User: What chemical problem does a binder face on this DUF5615 domain-containing protein?

The target sequence is MKLLFDENISYRVAKKLEPVTECLHVSRSGLKMPAKDAQIWNFAKKNNYIIVTFDEDFEDMSNLYGFPPKVILLRFGNSSTQELVEKLTFKLPEIKQFYDSEVYGLLEMF

The starting minibinder is MRIVPTEYTVEYIPRTGKYIVRANLIKENDETGRRLISLRYDGVADTPEEAEVALEAAKAFMERVAEREAQ

Folding the sequences together gives this model.
């Protein structure tokens, strides 16, 4: 299971999650920064990442193109880095089931 | 907080010609009875037949998730 965090999520979130799941922040992807949404989409597709984002543009792309790549859309209110790490860690079993599914391409977390 | 049965919907998206199959795990506030959605999953299907298959898979999947969250 591989998570790709877009630029609107702190690099520190990815860093804190590395011990418990394979993940990458888009700033470490090799893409020219700032990366366009289409570049992030194609990178995630090619490398089998789930895109983790607050940006609803990725929901629009999921509805338009389907998957892969899969998208996790975060619908949390204001969250500190630590709160976000805790929420994602708690939901990892559900994220793993989502990753393994052949029928789901978008997970929204509230 | 109380966990209620999942809701399942199918929505046709004319712009893409695809079906969105949604499965929701719903939690309710015990004091108000107001629905709180914890997780929502979307599947994409190209035909009504594929949407039916995805819907049944979604039901099975969300039942497993609800069982985990109910403990």
């Amino acid at each position: 299971m591989k998570l790709l965090f877009d630029e609107n999520i702190s690099y520190r979130v990815a860093k804190k999650l590395e011990p418990v799941t394979e993940c990458l922040h888009v700033s470490r992807s090799g893409l020219k920064m700032p990366a366009k949404d289409a570049q992030i989409w194609n990178f995630a597709k090619k490398n089998n990442y789930i895109i983790v984002t607050f940006d609803e543009d990725f929901e629009d792309m999921s509805n338009l193109y389907g998957f892969p790549p899969k998208v996790i859309l975060l619908r949390f209110g204001n969250s500190s880095t630590q709160e976000l790490v805790e929420k994602l860690t708690f939901k990892l079993p559900e994220i793993k089931q989502f990753y393994d599914s052949e029928v789901y391409g978008l997970l929204e977390m509230f | 907080m109380r966990i209620v049965p999942t809701e399942y919907t199918v929505e046709y998206i004319p712009r893409t010609g695809k079906y969105i199959v949604r499965a929701n795990l719903i939690k309710e506030n015990d004091e108000t009875g107001r629905r709180l959605i914890s997780l929502r999953y979307d599947g994409v299907a190209d035909t009504p037949e594929e949407a039916e298959v995805a819907l049944e898979a979604a039901k099975a999947f969300m039942e497993r998730v609800a069982e985990r969250e109910a403990q």

Reply: It has to match a strand's backbone hydrogen bonds while accommodating a mix of nonpolar and charged side chains. The binder's third strand pairs with target G105, L106, E108 and F110, and its helix lies against target P93, Q97 and Y104. All structures and binding effects here are computed, not measured. Each variant is compared with the template, the best design so far.

User: Is the F61H variant going to bind the target worse?

Reply: Yes, it is predicted to bind far worse. F61, on the binder's helix, rests against target Q97 and Y104. Histidine is smaller and more polar, so it may suit that surface poorly, though the variant has no reliable placement to inspect.

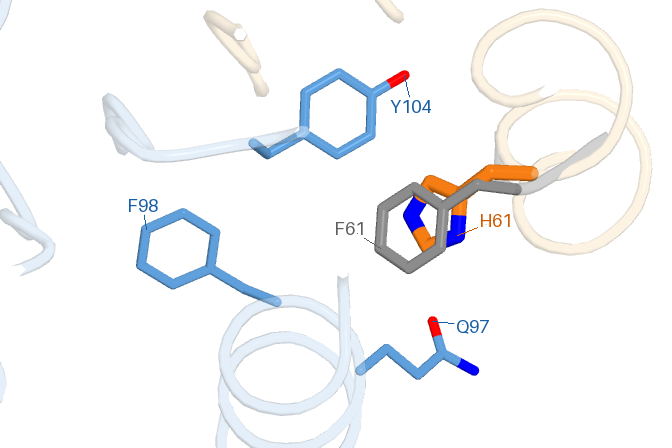
F61H near target Q97, F98 and Y104, with the old side chain gray, the new one orange and target residues blue. Throughout, dashed lines are the polar contacts of just the one model drawn; the text counts only contacts that most of the models share.

User: Can you tell me whether Y41E improves or worsens binding?

Reply: It worsens predicted binding. Y41, on the binder's third strand, lies against target F98, Y104 and L107. The new arrangement is uncertain, but a charge is probably a poor substitute for a ring among these largely nonpolar neighbours.

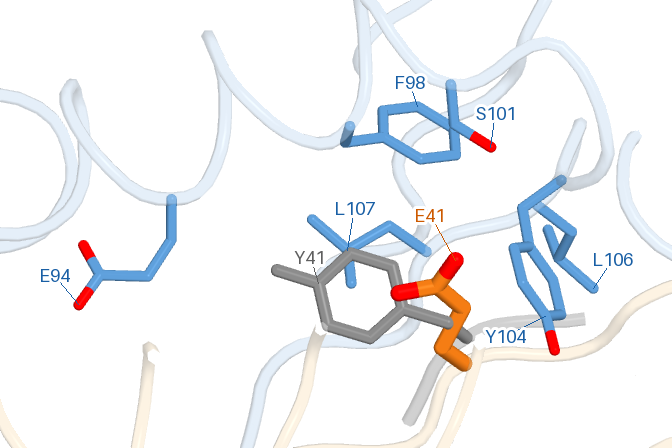
Y41E near target F98, Y104 and L107.

User: True or false: R40W/R68T would boost affinity.

Reply: False; computed affinity goes down. Binder R40, on the third strand, forms salt bridges with target E59 and E108, while binder R68, on the helix, touches target P93 and pairs with E94. Losing those charges may matter, but the variant cannot be placed with confidence, and neither replacement can be blamed alone.

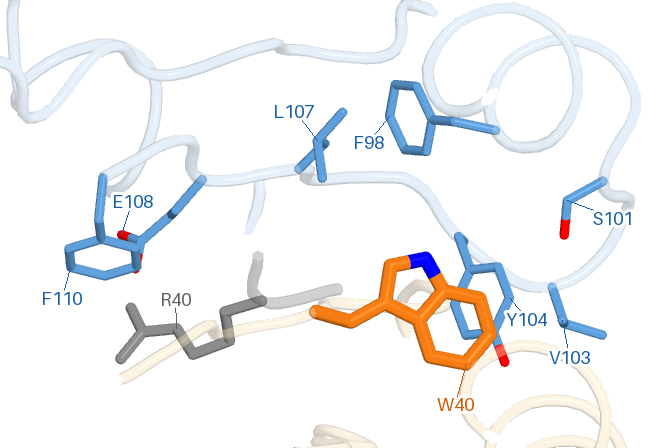
R40W laid onto the template's pose, near target L107, E108 and F110.

User: Would D42T tighten or loosen the grip on the target?

Reply: Tighten it greatly, by prediction. Binder D42 makes backbone hydrogen bonds with target G105 and L106 and leans on L106, but its negative charge sits near target E59. Threonine keeps the bonds and packing, and binder V44 gains contact with target N63. Relief of repulsion is the likely reason, perhaps helped by threonine's preference for strands. This variant becomes the template.

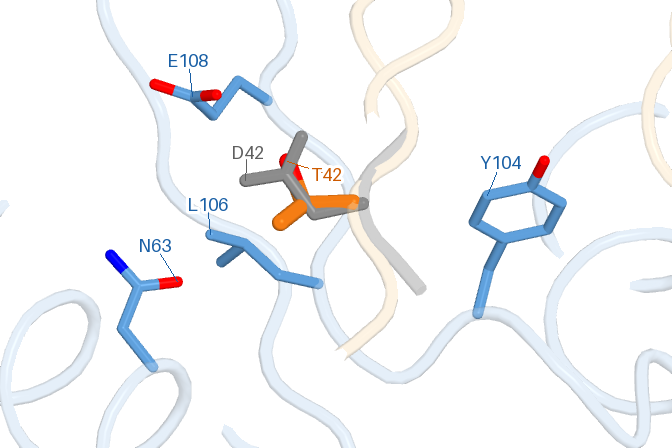
D42T near target N63, L106 and E108.

User: Assess whether the R40H variant is likely to gain or lose affinity.

Reply: It is expected to lose a great deal. Histidine keeps the backbone bond to target E108 and the packing against E108 and F110, but loses the E108 salt bridge, and several contacts shift elsewhere. That bridge seems to outweigh any repulsion between the binder's arginine and target R75.

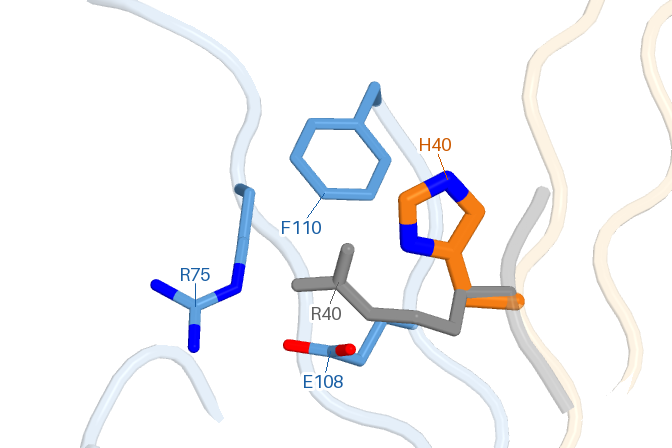
R40H near target R75, E108 and F110.

User: Would I20H help or hurt the interaction?

Reply: Neither, really, as modelled. Both side chains reach from the binder's second strand to target N63, although binder T16 loses contact with target L64. The template keeps isoleucine.

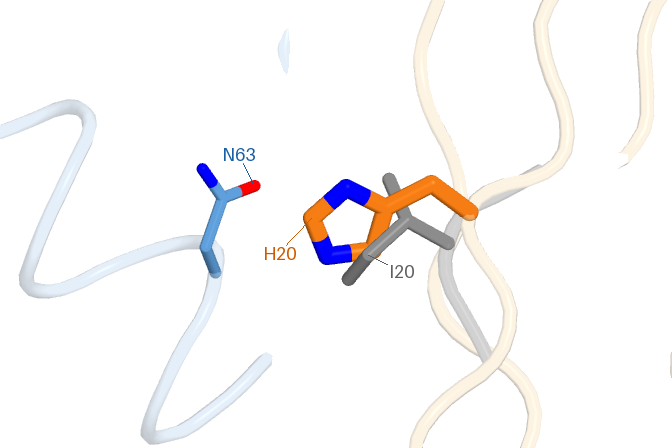
I20H beside target N63.

User: Is the R40K/A54W variant going to bind worse?

Reply: Yes, worse in the prediction. Lysine keeps the backbone bond and packing with target E108, but loses the salt bridge and the contact with target F110. On the binder's helix, A54 only grazes target V103 and Y104, whereas tryptophan settles against V103. Positive charge alone may not replace arginine's reach, but the added bulk could also be responsible.

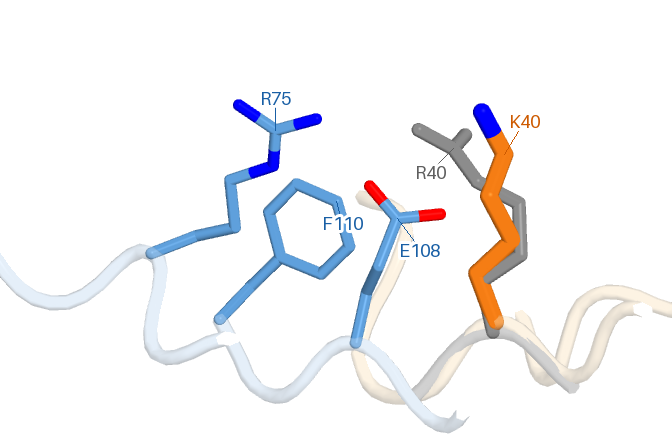
R40K near target R75, E108 and F110.

User: Does I37E improve or worsen binding?

Reply: It worsens computed binding. Both residues, on the binder's third strand, touch target F110, so no lost contact explains it. Plausibly that aromatic ring prefers a hydrocarbon neighbour to a carboxylate.

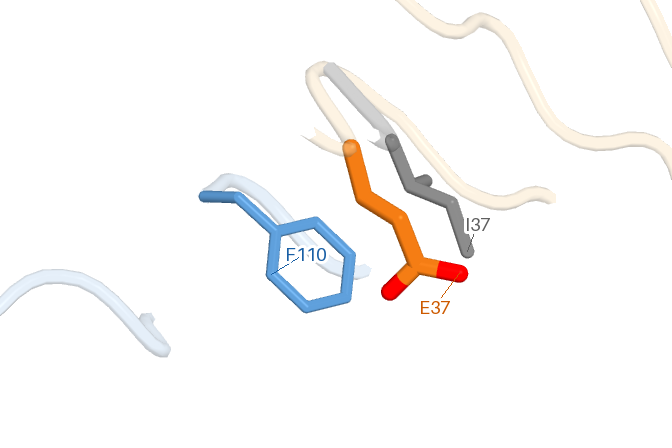
I37E beside target F110.

User: True or false: A54G would raise affinity.

Reply: False; predicted affinity stays about level. Alanine and glycine both sit at the fringe of target V103 and Y104, so the methyl group seems to contribute little. The template is unchanged.

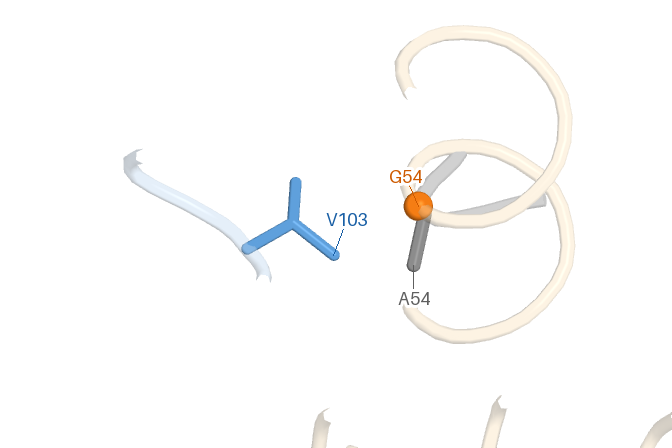
A54G near target V103.

User: Would A58G tighten or loosen the grip?

Reply: Tighten it, by a large predicted margin. A58, on the binder's helix, presses against target Y104, while glycine hardly reaches it, and binder F61 gains contact with target S101. Glycine usually costs helix stability, but removing the methyl may let this helix seat better. A58G joins D42T in the template.

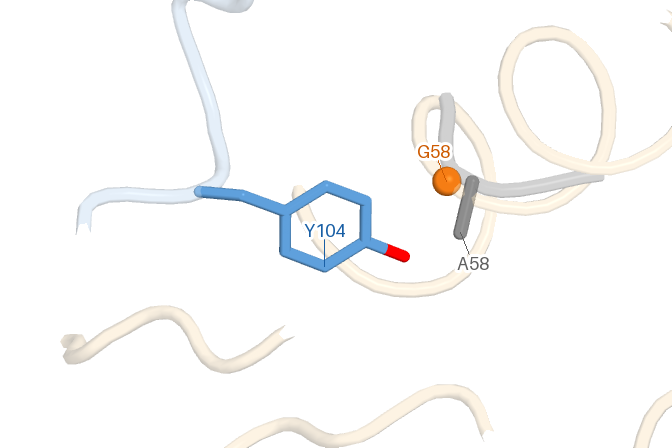
A58G beside target Y104.

User: Assess whether I20H is likely to gain or lose affinity on this template.

Reply: It is expected to lose affinity. Either side chain still touches target N63, so the contacts offer no explanation. A replacement that looks neutral in one background need not stay neutral in another.

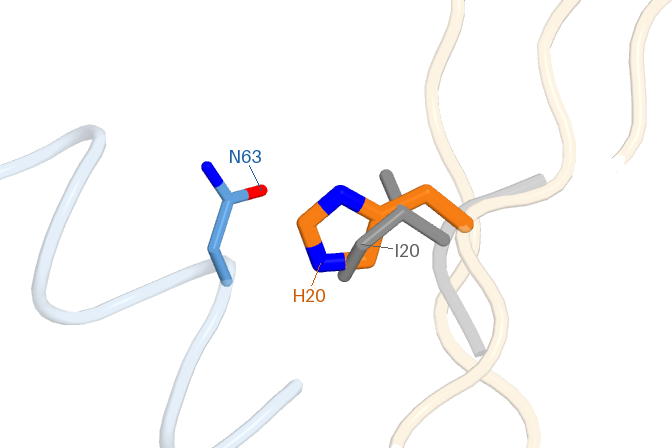
I20H next to target N63.

User: Would F61K help or hurt?

Reply: Hurt badly, according to the prediction. Binder F61 now nestles among target Q97, F98, S101 and Y104, and with lysine no dependable bound arrangement emerges. As with histidine, the likely cost is losing a broad nonpolar ring.

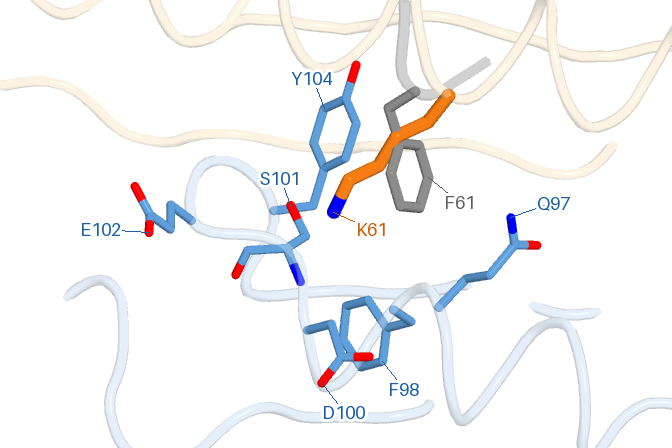
F61K laid onto the template's pose, near target Q97, F98, S101 and Y104.

User: Is the G43A/F61Y variant going to bind worse?

Reply: Yes, modelled binding is worse. On the binder's third strand, G43 only skims target V103, Y104 and G105, while alanine makes real contact with Y104. The new tyrosine hydrogen-bonds with target Q97 and S101 and keeps most of phenylalanine's packing, but loses target F98. That loss or crowding at Y104 could be the cause; the two replacements cannot be separated.

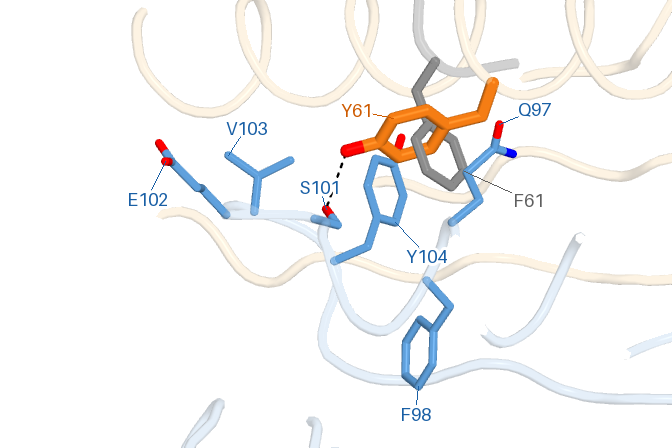
F61Y near target Q97, F98, S101 and Y104.

User: Can you tell me whether S38E improves or worsens binding?

Reply: Neither; it looks neutral in the prediction. This position on the binder's third strand keeps its backbone bond with target F110 and adds a salt bridge to target K91. The attraction may only repay the cost of drawing the charges away from water. The template keeps serine.

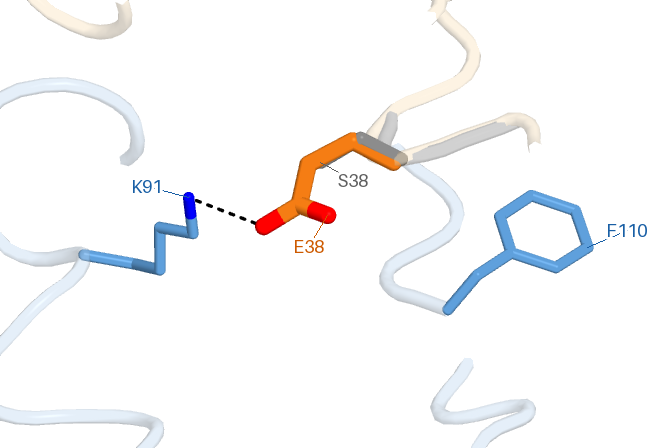
S38E near target K91 and F110.

User: True or false: S38D would boost affinity.

Reply: False; predicted affinity falls. Aspartate makes the same contacts as glutamate with target F110 and K91, so these do not explain the difference. Its shorter reach or weaker preference for strands might.

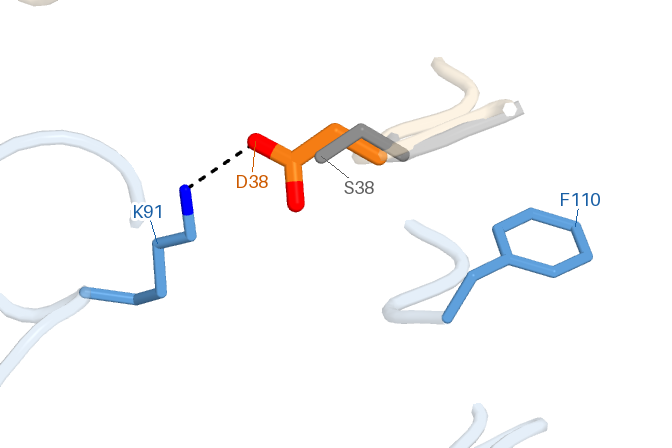
S38D near target K91 and F110.

User: Would S38A/R68L tighten or loosen the grip?

Reply: Tighten it, as computed. Alanine preserves the backbone bond with target F110. Binder R68 touches target P93 but has no salt bridge in this template, and leucine packs against both P93 and E94. Binder R64 also gains contact with target Q97, while binder L39 loses target E94. Better helix packing is a plausible reason, though neither replacement earns the credit alone. Both enter the template.

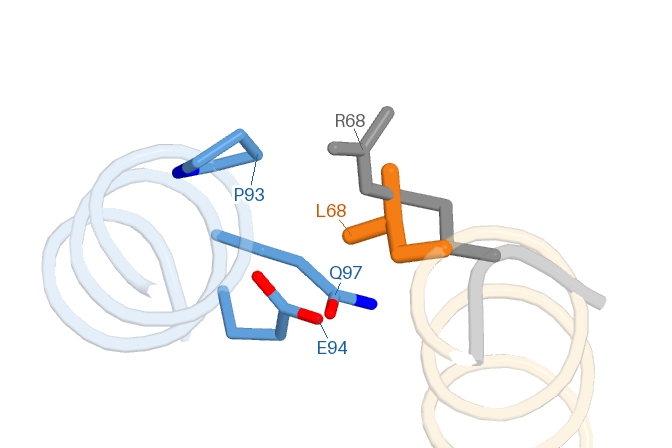
R68L near target P93, E94 and Q97.

User: Which design is best overall?

Reply: The one carrying S38A/D42T/A58G/R68L, which is predicted to bind far better than the start and has a confidently modelled interface.

Its sequence is MRIVPTEYTVEYIPRTGKYIVRANLIKENDETGRRLIALRYTGVADTPEEAEVALEAGKAFMERVAELEAQ

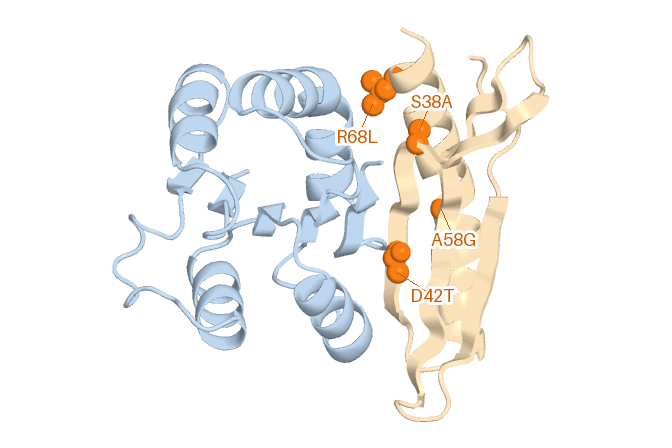
The whole final complex, with the target pale blue, the binder pale orange and side chains that differ from the start as orange spheres.

User: What does this target want from a binder?

Reply: The predictions favor a strand whose backbone, at binder positions 38, 40 and 42, pairs with target F110, E108, L106 and G105. Along it, they favor arginine at 40 to bridge to target E108, uncharged threonine at 42 near target E59, isoleucine at 37 against target F110, and tyrosine at 41 among target F98, Y104 and L107.

On the binder's helix, they favor phenylalanine at 61 and glycine at 58, where less bulk beside target Y104 appears useful. Leucine at binder position 68 is favored together with alanine at 38.

They disfavor acidic side chains at binder positions 37, 41 and 42, aspartate at 38, histidine at 40, and histidine or lysine at 61. An added salt bridge or hydrogen bond does not ensure better predicted binding here: the largest computed gains come from removing a charge near a like charge and from removing a single methyl group.